A pair of neighbouring arginines marks this site more than anything else on it. A third arginine and a lysine lie on a nearby helix, so a binder here meets a strongly basic surface, broken by a few small and greasy side chains. The target is a bacterial transcriptional regulator of the BlaI/MecI/CopY family, whose members are DNA-binding repressors.

Target sequence: MKPRSHLDLSRRERQIMEAVYKLGSATVSDVMAELPDPPSYSAVRAMLGKLEAKGCLEHRQEGPRYLYLAIVPRQEARESALQRLVRTFFDGSTEKAVTALLGMSAGEMTDEELDRLSAVIEEAKKGDK

Starting binder, a 71-residue minibinder: SLEELKKRRKEVVEYFKKEQDKLGDLYEKAKENGASEEKLSTIESMIISSVETQDDILDPIDRAIAEVEAQ

Co-folded model of the target and the binder:
Amino acid sequence: MKPRSHLDLSRRERQIMEAVYKLGSATVSDVMAELPDPPSYSAVRAMLGKLEAKGCLEHRQEGPRYLYLAIVPRQEARESALQRLVRTFFDGSTEKAVTALLGMSAGEMTDEELDRLSAVIEEAKKGDK
Amino acid sequence: SLEELKKRRKEVVEYFKKEQDKLGDLYEKAKENGASEEKLSTIESMIISSVETQDDILDPIDRAIAEVEAQ
Repeated sequence: MKPRSHLDLSRRERQIMEAVYKLGSATVSDVMAELPDPPSYSAVRAMLGKLEAKGCLEHRQEGPRYLYLAIVPRQEARESALQRLVRTFFDGSTEKAVTALLGMSAGEMTDEELDRLSAVIEEAKKGDK
Repeated sequence: SLEELKKRRKEVVEYFKKEQDKLGDLYEKAKENGASEEKLSTIESMIISSVETQDDILDPIDRAIAEVEAQ
């Protein structure tokens, strides 16, 4: 059982991180333009600073403004988010989560995509020792 | 009712927007007047606290709205 004291980003923090990942790098104004129902400029700036203090972002000076970039690689952030989703909504079962995703997407996937998924499953079975 | 929940949501958003705008103005005035980094950081913490409080109040309202709209 893992300790719970560290954690998950707040809803606003998650929205901001998604905006920064989408844009690659972002000013305060860039983030505001991406947020639904954005708070004030001062609030977004303060929250970007908080995310930086948490080690999620860094900044570079670009003229009179800061340009924010994600420190955590997008791949690692994706893995963390998926682990959280599986634990929260699928009782920690990867099988249930994958089954649900395929059920939601099956009519939209090409034969090539399905073949690639099958190959991934086959490789996982080999690596299972 | 749904209309009452949406009215309450709007009142909360307006209340906290005024607070955040006031704090933002205080920050900019303090910065123009050469305030210490410590004072500026304190004002920023107040702004962040205002947003967090707003979200804590809005979350149950938004859940209630979603439940009503799902029926």

The arginine pair is R11 and R12 of the target. The nearby helix carries S42, A43, R45, A46, M47 and K50, and the loop before it runs through D37, P38, P39 and S40. The starting binder laid two helices against this surface. On helix 1, R9 paired with D37 and Y27 lay against R45. On helix 2, E44 paired with R45, E52 with K50, D55 with both R11 and R12, and D59 with R11, while I47, I48 and V51 supplied the greasy contacts between them. Structures and binding verdicts alike were computed, never measured.

## Candidate 1: Q54→M

The first edit, Q54→M, fell on the binder's helix 2, next to D55. Q54 had no steady contact with the target. Q54→M appeared to improve binding to the target, by prediction, and became the baseline. M54 itself only grazed R12. Elsewhere, K17 gained a hydrogen bond to the backbone of P38 and packing against P39, and Q20 a hydrogen bond to S40, while Y27 lost its packing on R45 and V51 its packing on M47. The new contacts on helix 1 may have helped, but M54 did not make them directly.

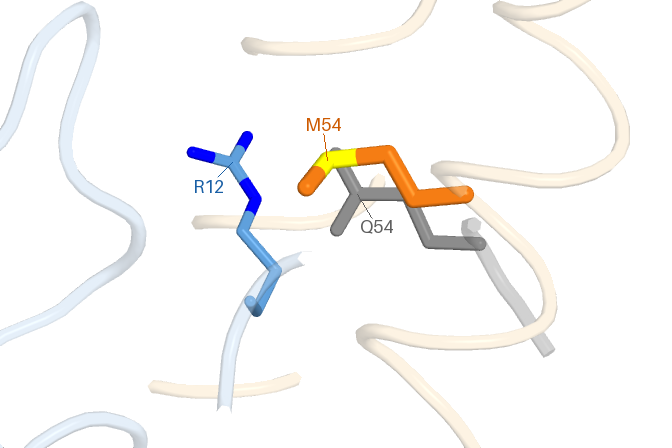
Close-up of Q54→M, with the old side chain in gray, the new one in orange and the target's R12 in blue. The close-ups each come from a single predicted structure, whose polar contacts are dashed; the text goes by what most predictions agree on, which may be fewer bonds.

## Candidate 2: D55→Q

This edit replaced the helix 2 aspartate that formed salt bridges with the target's R11 and R12. With D55→Q applied, contact with the target was predicted to weaken severely, and the baseline stayed as it was. The model no longer placed the binder with any confidence, so no contacts can be read for Q55. The likely reason is charge: glutamine is polar but neutral, and cannot form a salt bridge with two arginines.

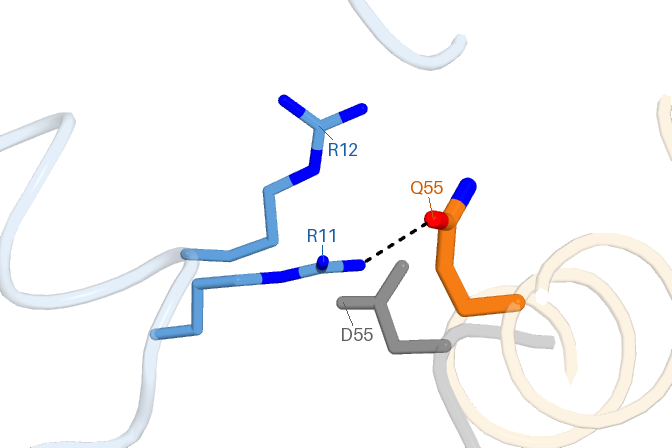
Close-up of D55→Q beside the target's R11 and R12.

## Candidate 3: V13→L

V13, on helix 1, had no steady contact with the target. V13→L, compared with the baseline, was predicted to preserve affinity for the target, and was not carried forward. The longer leucine did reach the target, packing against D37. A greasy side chain beside a charged one probably has little to offer, which would fit the flat result.

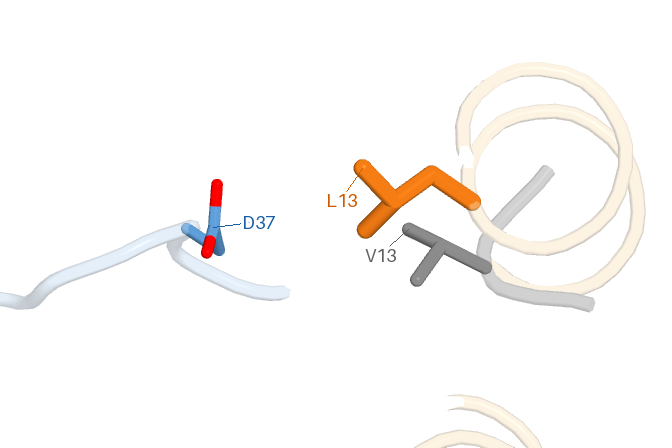
Close-up of V13→L near the target's D37.

## Candidate 4: P60→I

P60 sat on helix 2, just past D59, and touched nothing on the target. P60→I appeared to improve binding in the model, and the edit joined the baseline. I60 made no steady contact either, and I47 lost its packing on A46, so the contacts do not explain the gain. One possible reason lies within the binder: isoleucine suits the middle of a helix better than proline does.

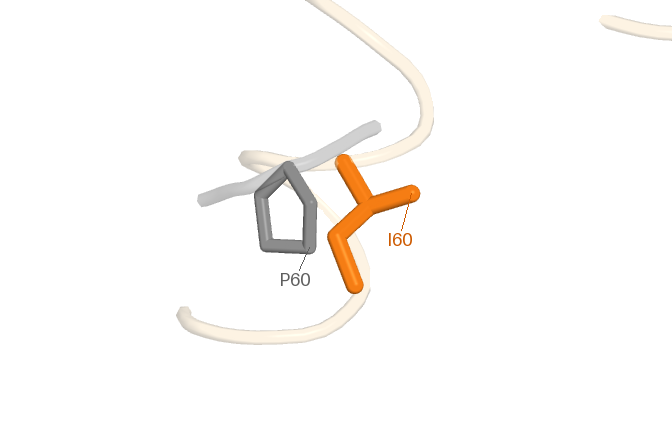
Close-up of P60→I, where no target residue is close enough to be drawn.

## Candidate 5: G24→H

G24, on helix 1, came only lightly against the target's S42. When G24→H was applied, contact with the target was expected to weaken greatly, so the baseline was kept. H24 did pack against S42, yet that extra contact brought no benefit. Glycine has no side chain, and the bulk of histidine was probably too much for a place where the helix already ran close to the target.

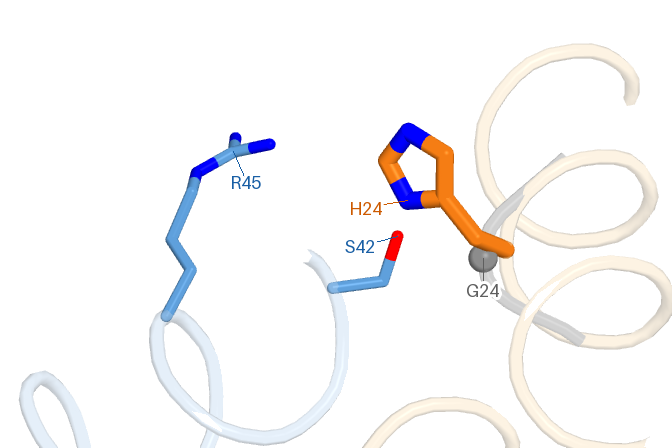
Close-up of G24→H with the target's S42 and R45.

## Candidate 6: Y27→F

In the baseline of this stage, Y27 on helix 1 made only slight contact with R45. Y27→F, compared with that baseline, was predicted to leave affinity for the target about where it was, and was set aside. F27 met R45 just as lightly. The edit removed only the hydroxyl, which was probably doing little here.

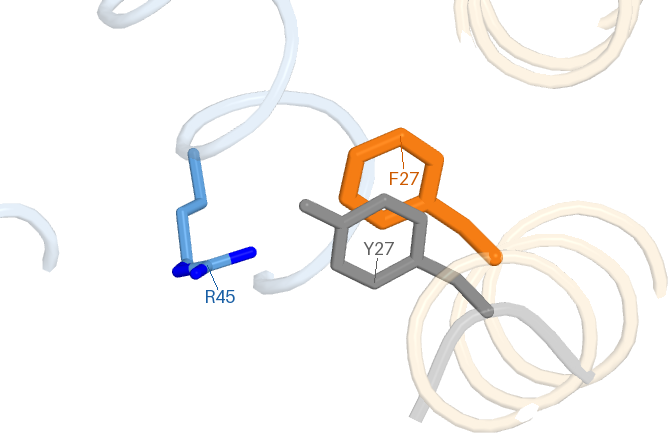
Close-up of Y27→F beside the target's R45.

## Candidate 7: Y27→S

The same tyrosine, still touching R45 only lightly, was next cut down to a small polar residue. Y27→S appeared to have no real effect on predicted binding, and the baseline did not change. S27 was too short to keep any steady contact. With both the ring and the hydroxyl gone at no clear cost, the whole side chain was probably contributing little at this stage.

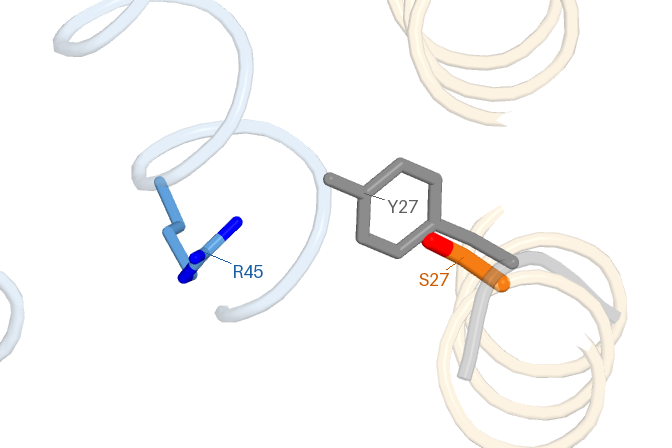
Close-up of Y27→S beside the target's R45.

## Candidate 8: E28→Q

E28, the next residue on helix 1, formed a salt bridge with R45 in the baseline. With E28→Q applied, binding was predicted to persist essentially unchanged, and the edit was not kept. Q28 had no steady contact, as expected once the negative charge was gone. The lost salt bridge was therefore probably worth little, unlike the pairing that D55 made with the arginine pair.

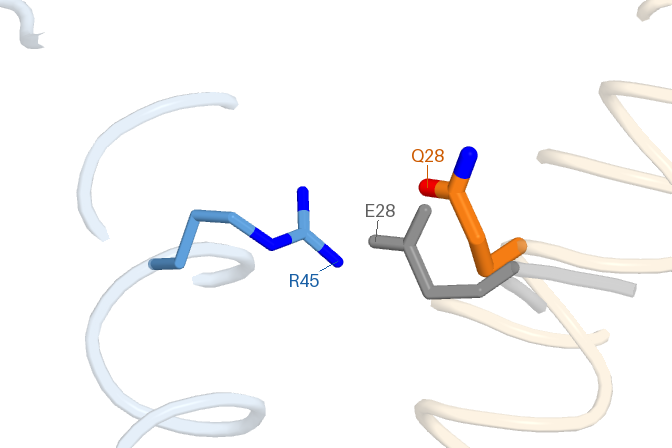
Close-up of E28→Q beside the target's R45.

## Candidate 9: E44→D

E44, near the start of helix 2, had paired with R45 in the starting design but now only brushed A46. E44→D, compared with the baseline, was predicted to enhance affinity for the target, and was carried forward. D44 formed a salt bridge with R45 and packed on A46. Y27 packed on R45 again and I47 on A46, while E28 gave up its salt bridge with R45. Aspartate keeps the negative charge on a shorter side chain, which probably suits a spot shared by an arginine and a small alanine.

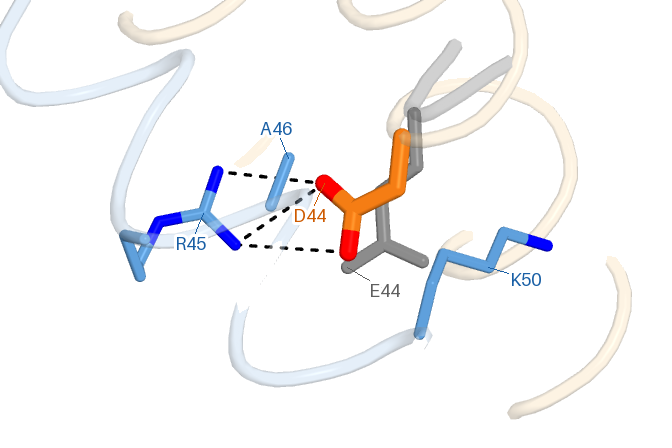
Close-up of E44→D with the target's R45, A46 and K50.

## Candidate 10: D55→E

This edit returned to D55, still in salt bridges with R11 and R12, and kept its charge while lengthening the side chain. D55→E appeared to impair predicted binding badly, and the baseline stood. E55 still paired with both arginines, and V51 even gained packing on M47, though Q20 lost its hydrogen bond to the backbone of S40. Since the charge was unchanged, the extra length is the likelier fault.

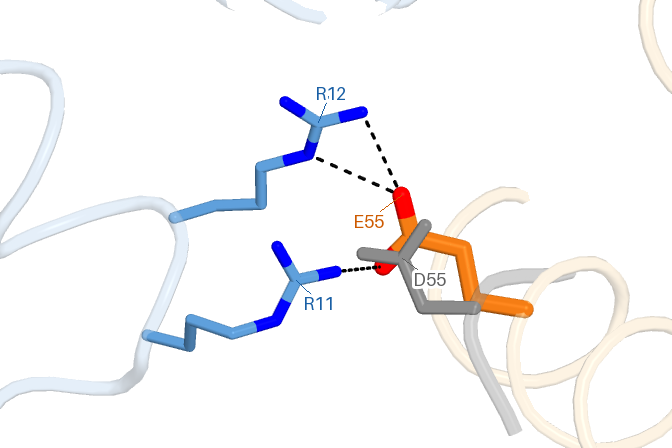
Close-up of D55→E beside the target's R11 and R12.

## Candidate 11: I47→L

I47, on helix 2, packed on S42, A43 and A46. When I47→L was applied, contact with the target was predicted to strengthen, and the edit entered the baseline. L47 packed on the same three residues. V51 gained packing on R12 and M47, while Q20 lost its hydrogen bond to S40. Leucine is as large and as greasy as isoleucine but branches differently, so shape is the probable reason for the gain.

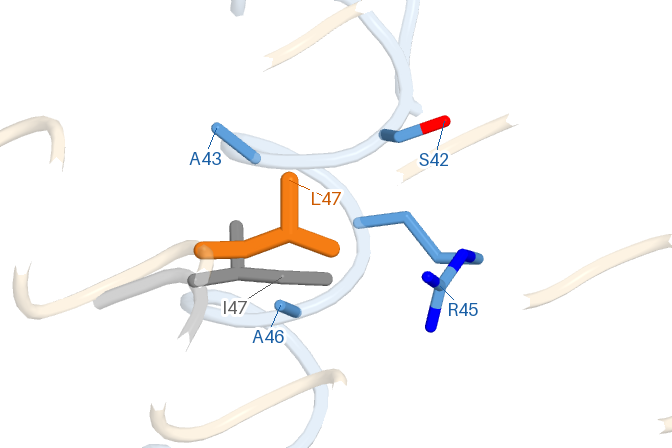
Close-up of I47→L with the target's S42, A43, R45 and A46.

## Candidate 12: V13→L

The edit at V13 was repeated on the updated baseline, where the valine again had no steady contact. V13→L, compared with the baseline, was once more predicted to preserve affinity, and V13 stayed. L13 packed on D37 as before. The earlier inference still fits: a greasy contact with an acidic residue probably adds little.

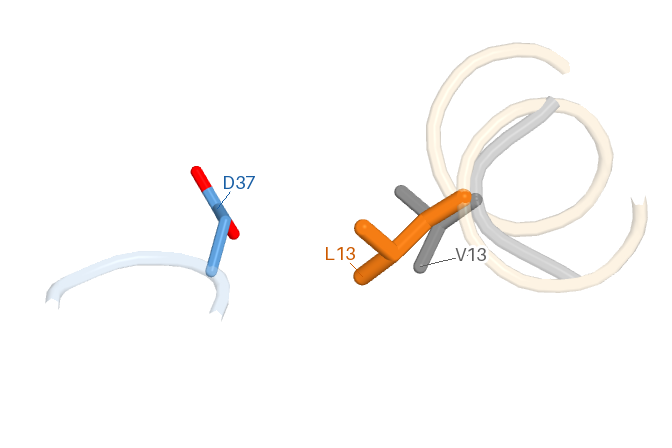
Close-up of V13→L, in the updated baseline, near the target's D37.

## Candidate 13: E28→D

By now E28 no longer held R45 and had no steady contact with the target. E28→D appeared to have no effect on predicted binding, and was not adopted. D28 did not reach the target either. The edit kept the charge and shortened the side chain, which probably matters little where nothing is being touched.

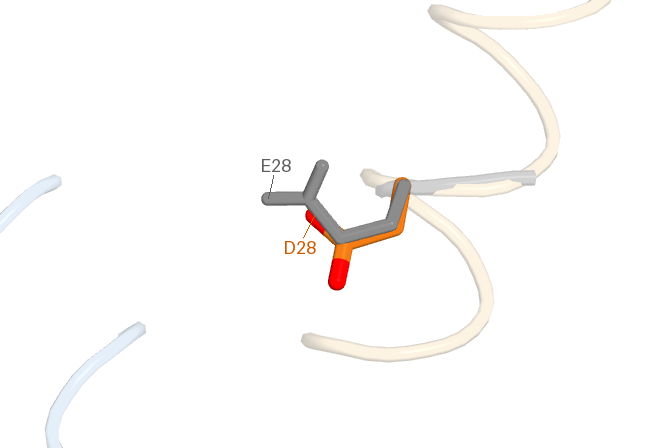
Close-up of E28→D, where no target residue is close enough to be drawn.

## Candidate 14: S41→D

S41, at the beginning of helix 2, had no steady contact with the target. With S41→D applied, predicted binding was expected to hold about level, and the baseline was retained. D41 found no partner, and K17 lost its packing on P39. A new negative charge probably gains little, even near a basic surface, unless it reaches a basic side chain.

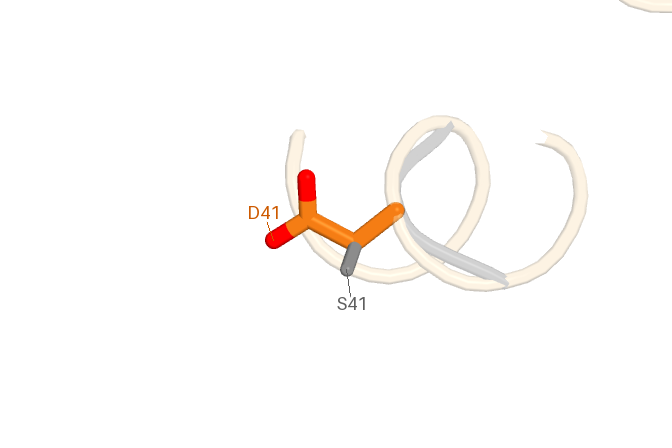
Close-up of S41→D, where no target residue is close enough to be drawn.

## Candidate 15: S45→D

S45, beside D44 on helix 2, also touched nothing steadily. S45→D, compared with the baseline, was predicted to preserve affinity for the target, and was left out. This time the new aspartate did find a partner, forming a salt bridge with K50, while K17 lost its packing on P39. The two changes may have offset each other, or the new pairing may simply have been weak.

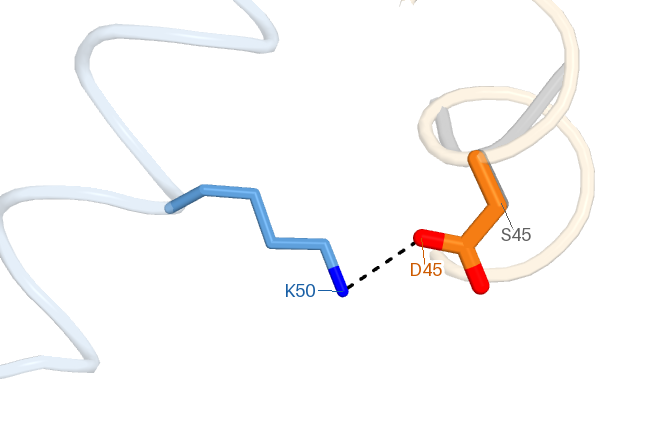
Close-up of S45→D beside the target's K50.

## Candidate 16: D55→N

D55 formed salt bridges with R11 and R12 and also packed on R12. The edit put in asparagine, nearly the same size but neutral. D55→N appeared to impair binding severely in the model, so the aspartate stayed. N55 kept only faint contact with the two arginines. With size almost constant, the missing charge is the probable cause.

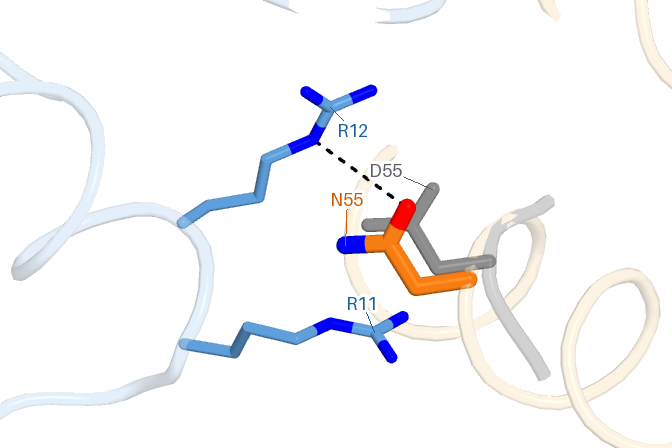
Close-up of D55→N beside the target's R11 and R12.

## Candidate 17: K18→R

K18, on helix 1, had no steady contact with the target. With K18→R applied, predicted binding should have persisted unchanged, and the lysine was kept. R18 made no steady contact either. Swapping one positive side chain for another, away from any partner, probably gave the interface nothing to respond to.

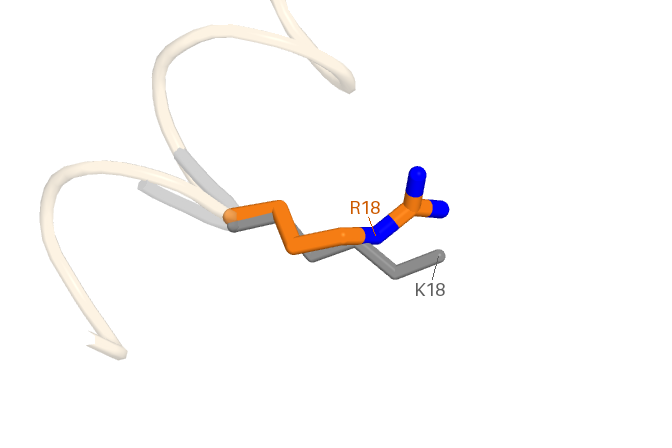
Close-up of K18→R, where no target residue is close enough to be drawn.

## Candidate 18: L47→Y

L47, which had entered with an earlier edit, packed on S42, A43 and A46. L47→Y, compared with the baseline, was predicted to reduce affinity for the target drastically, and was rejected. The binder could no longer be placed reliably, so Y47 has no contacts to interpret. Tyrosine is bulkier and carries a hydroxyl, and was probably too large for a surface made of small residues.

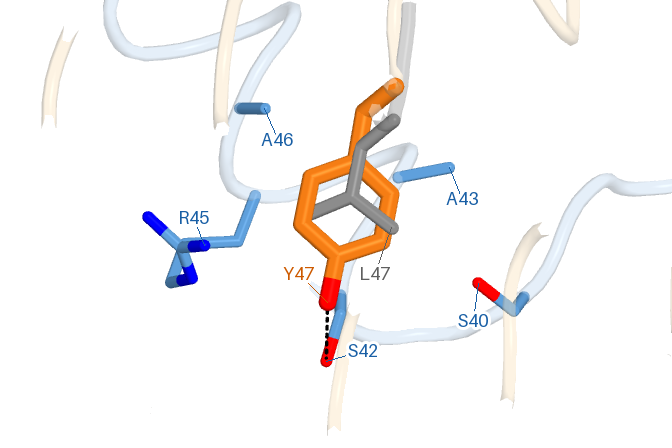
Close-up of L47→Y with the target's S40, S42, A43, R45 and A46.

## Candidate 19: D21→T

D21, on helix 1, came only lightly against S40. D21→T appeared to have no effect on predicted binding, and the baseline stood. T21 touched S40 just as lightly, and K17 lost its packing on P39. The charge at D21 had no basic partner, which is probably why losing it cost nothing noticeable.

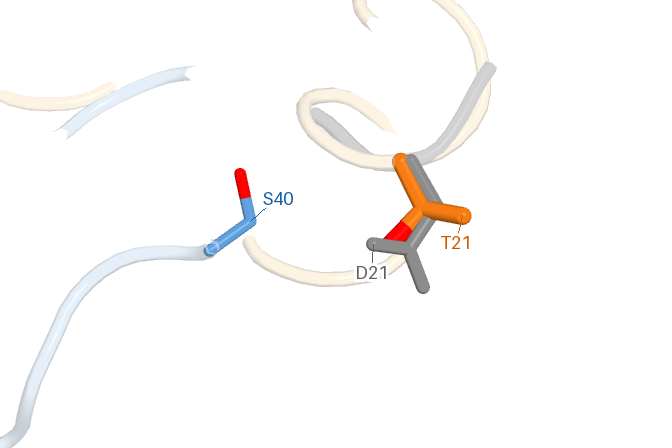
Close-up of D21→T beside the target's S40.

## The resulting design

The best design carried Q54→M, P60→I, E44→D and I47→L together, and was predicted to bind far better than the starting binder, with a confidently modelled interface.

Final binder: SLEELKKRRKEVVEYFKKEQDKLGDLYEKAKENGASEEKLSTIDSMLISSVETMDDILDIIDRAIAEVEAQ

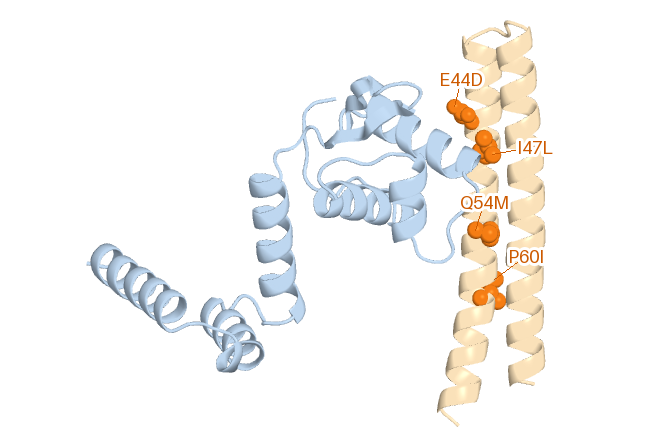
The whole final complex, with the target in pale blue, the binder in pale orange and the side chains that differ from the start as orange spheres.

## What this target wants from a binder

The predictions favored acids of the right length against the basic patch. Position 55 was the strictest: facing R11 and R12, it wanted aspartate, since both neutral replacements and the longer glutamate were predicted to be far worse. Position 44 also favored aspartate over glutamate, close to R45 and A46. Charge alone was not enough, because new acids at 41 and 45 brought no predicted gain, even where one paired with K50.

Between these acids, position 47 wanted a greasy side chain of moderate size against S42, A43 and A46. Leucine was favored over isoleucine, and tyrosine was strongly disfavored. I48 and V51 extended this greasy strip towards M47 and K50 but were never varied, and neither were R9, which paired with D37, or D59, which paired with R11. Keeping them is the cautious choice.

On helix 1, position 24 should stay glycine rather than take on histidine's bulk. Positions 13, 18, 21 and 28 tolerated the edits tried. Position 27 did too, but only before its tyrosine packed on R45 again, so its present value is open. Methionine at 54 and isoleucine at 60 were each favored, though their own contacts do not show why.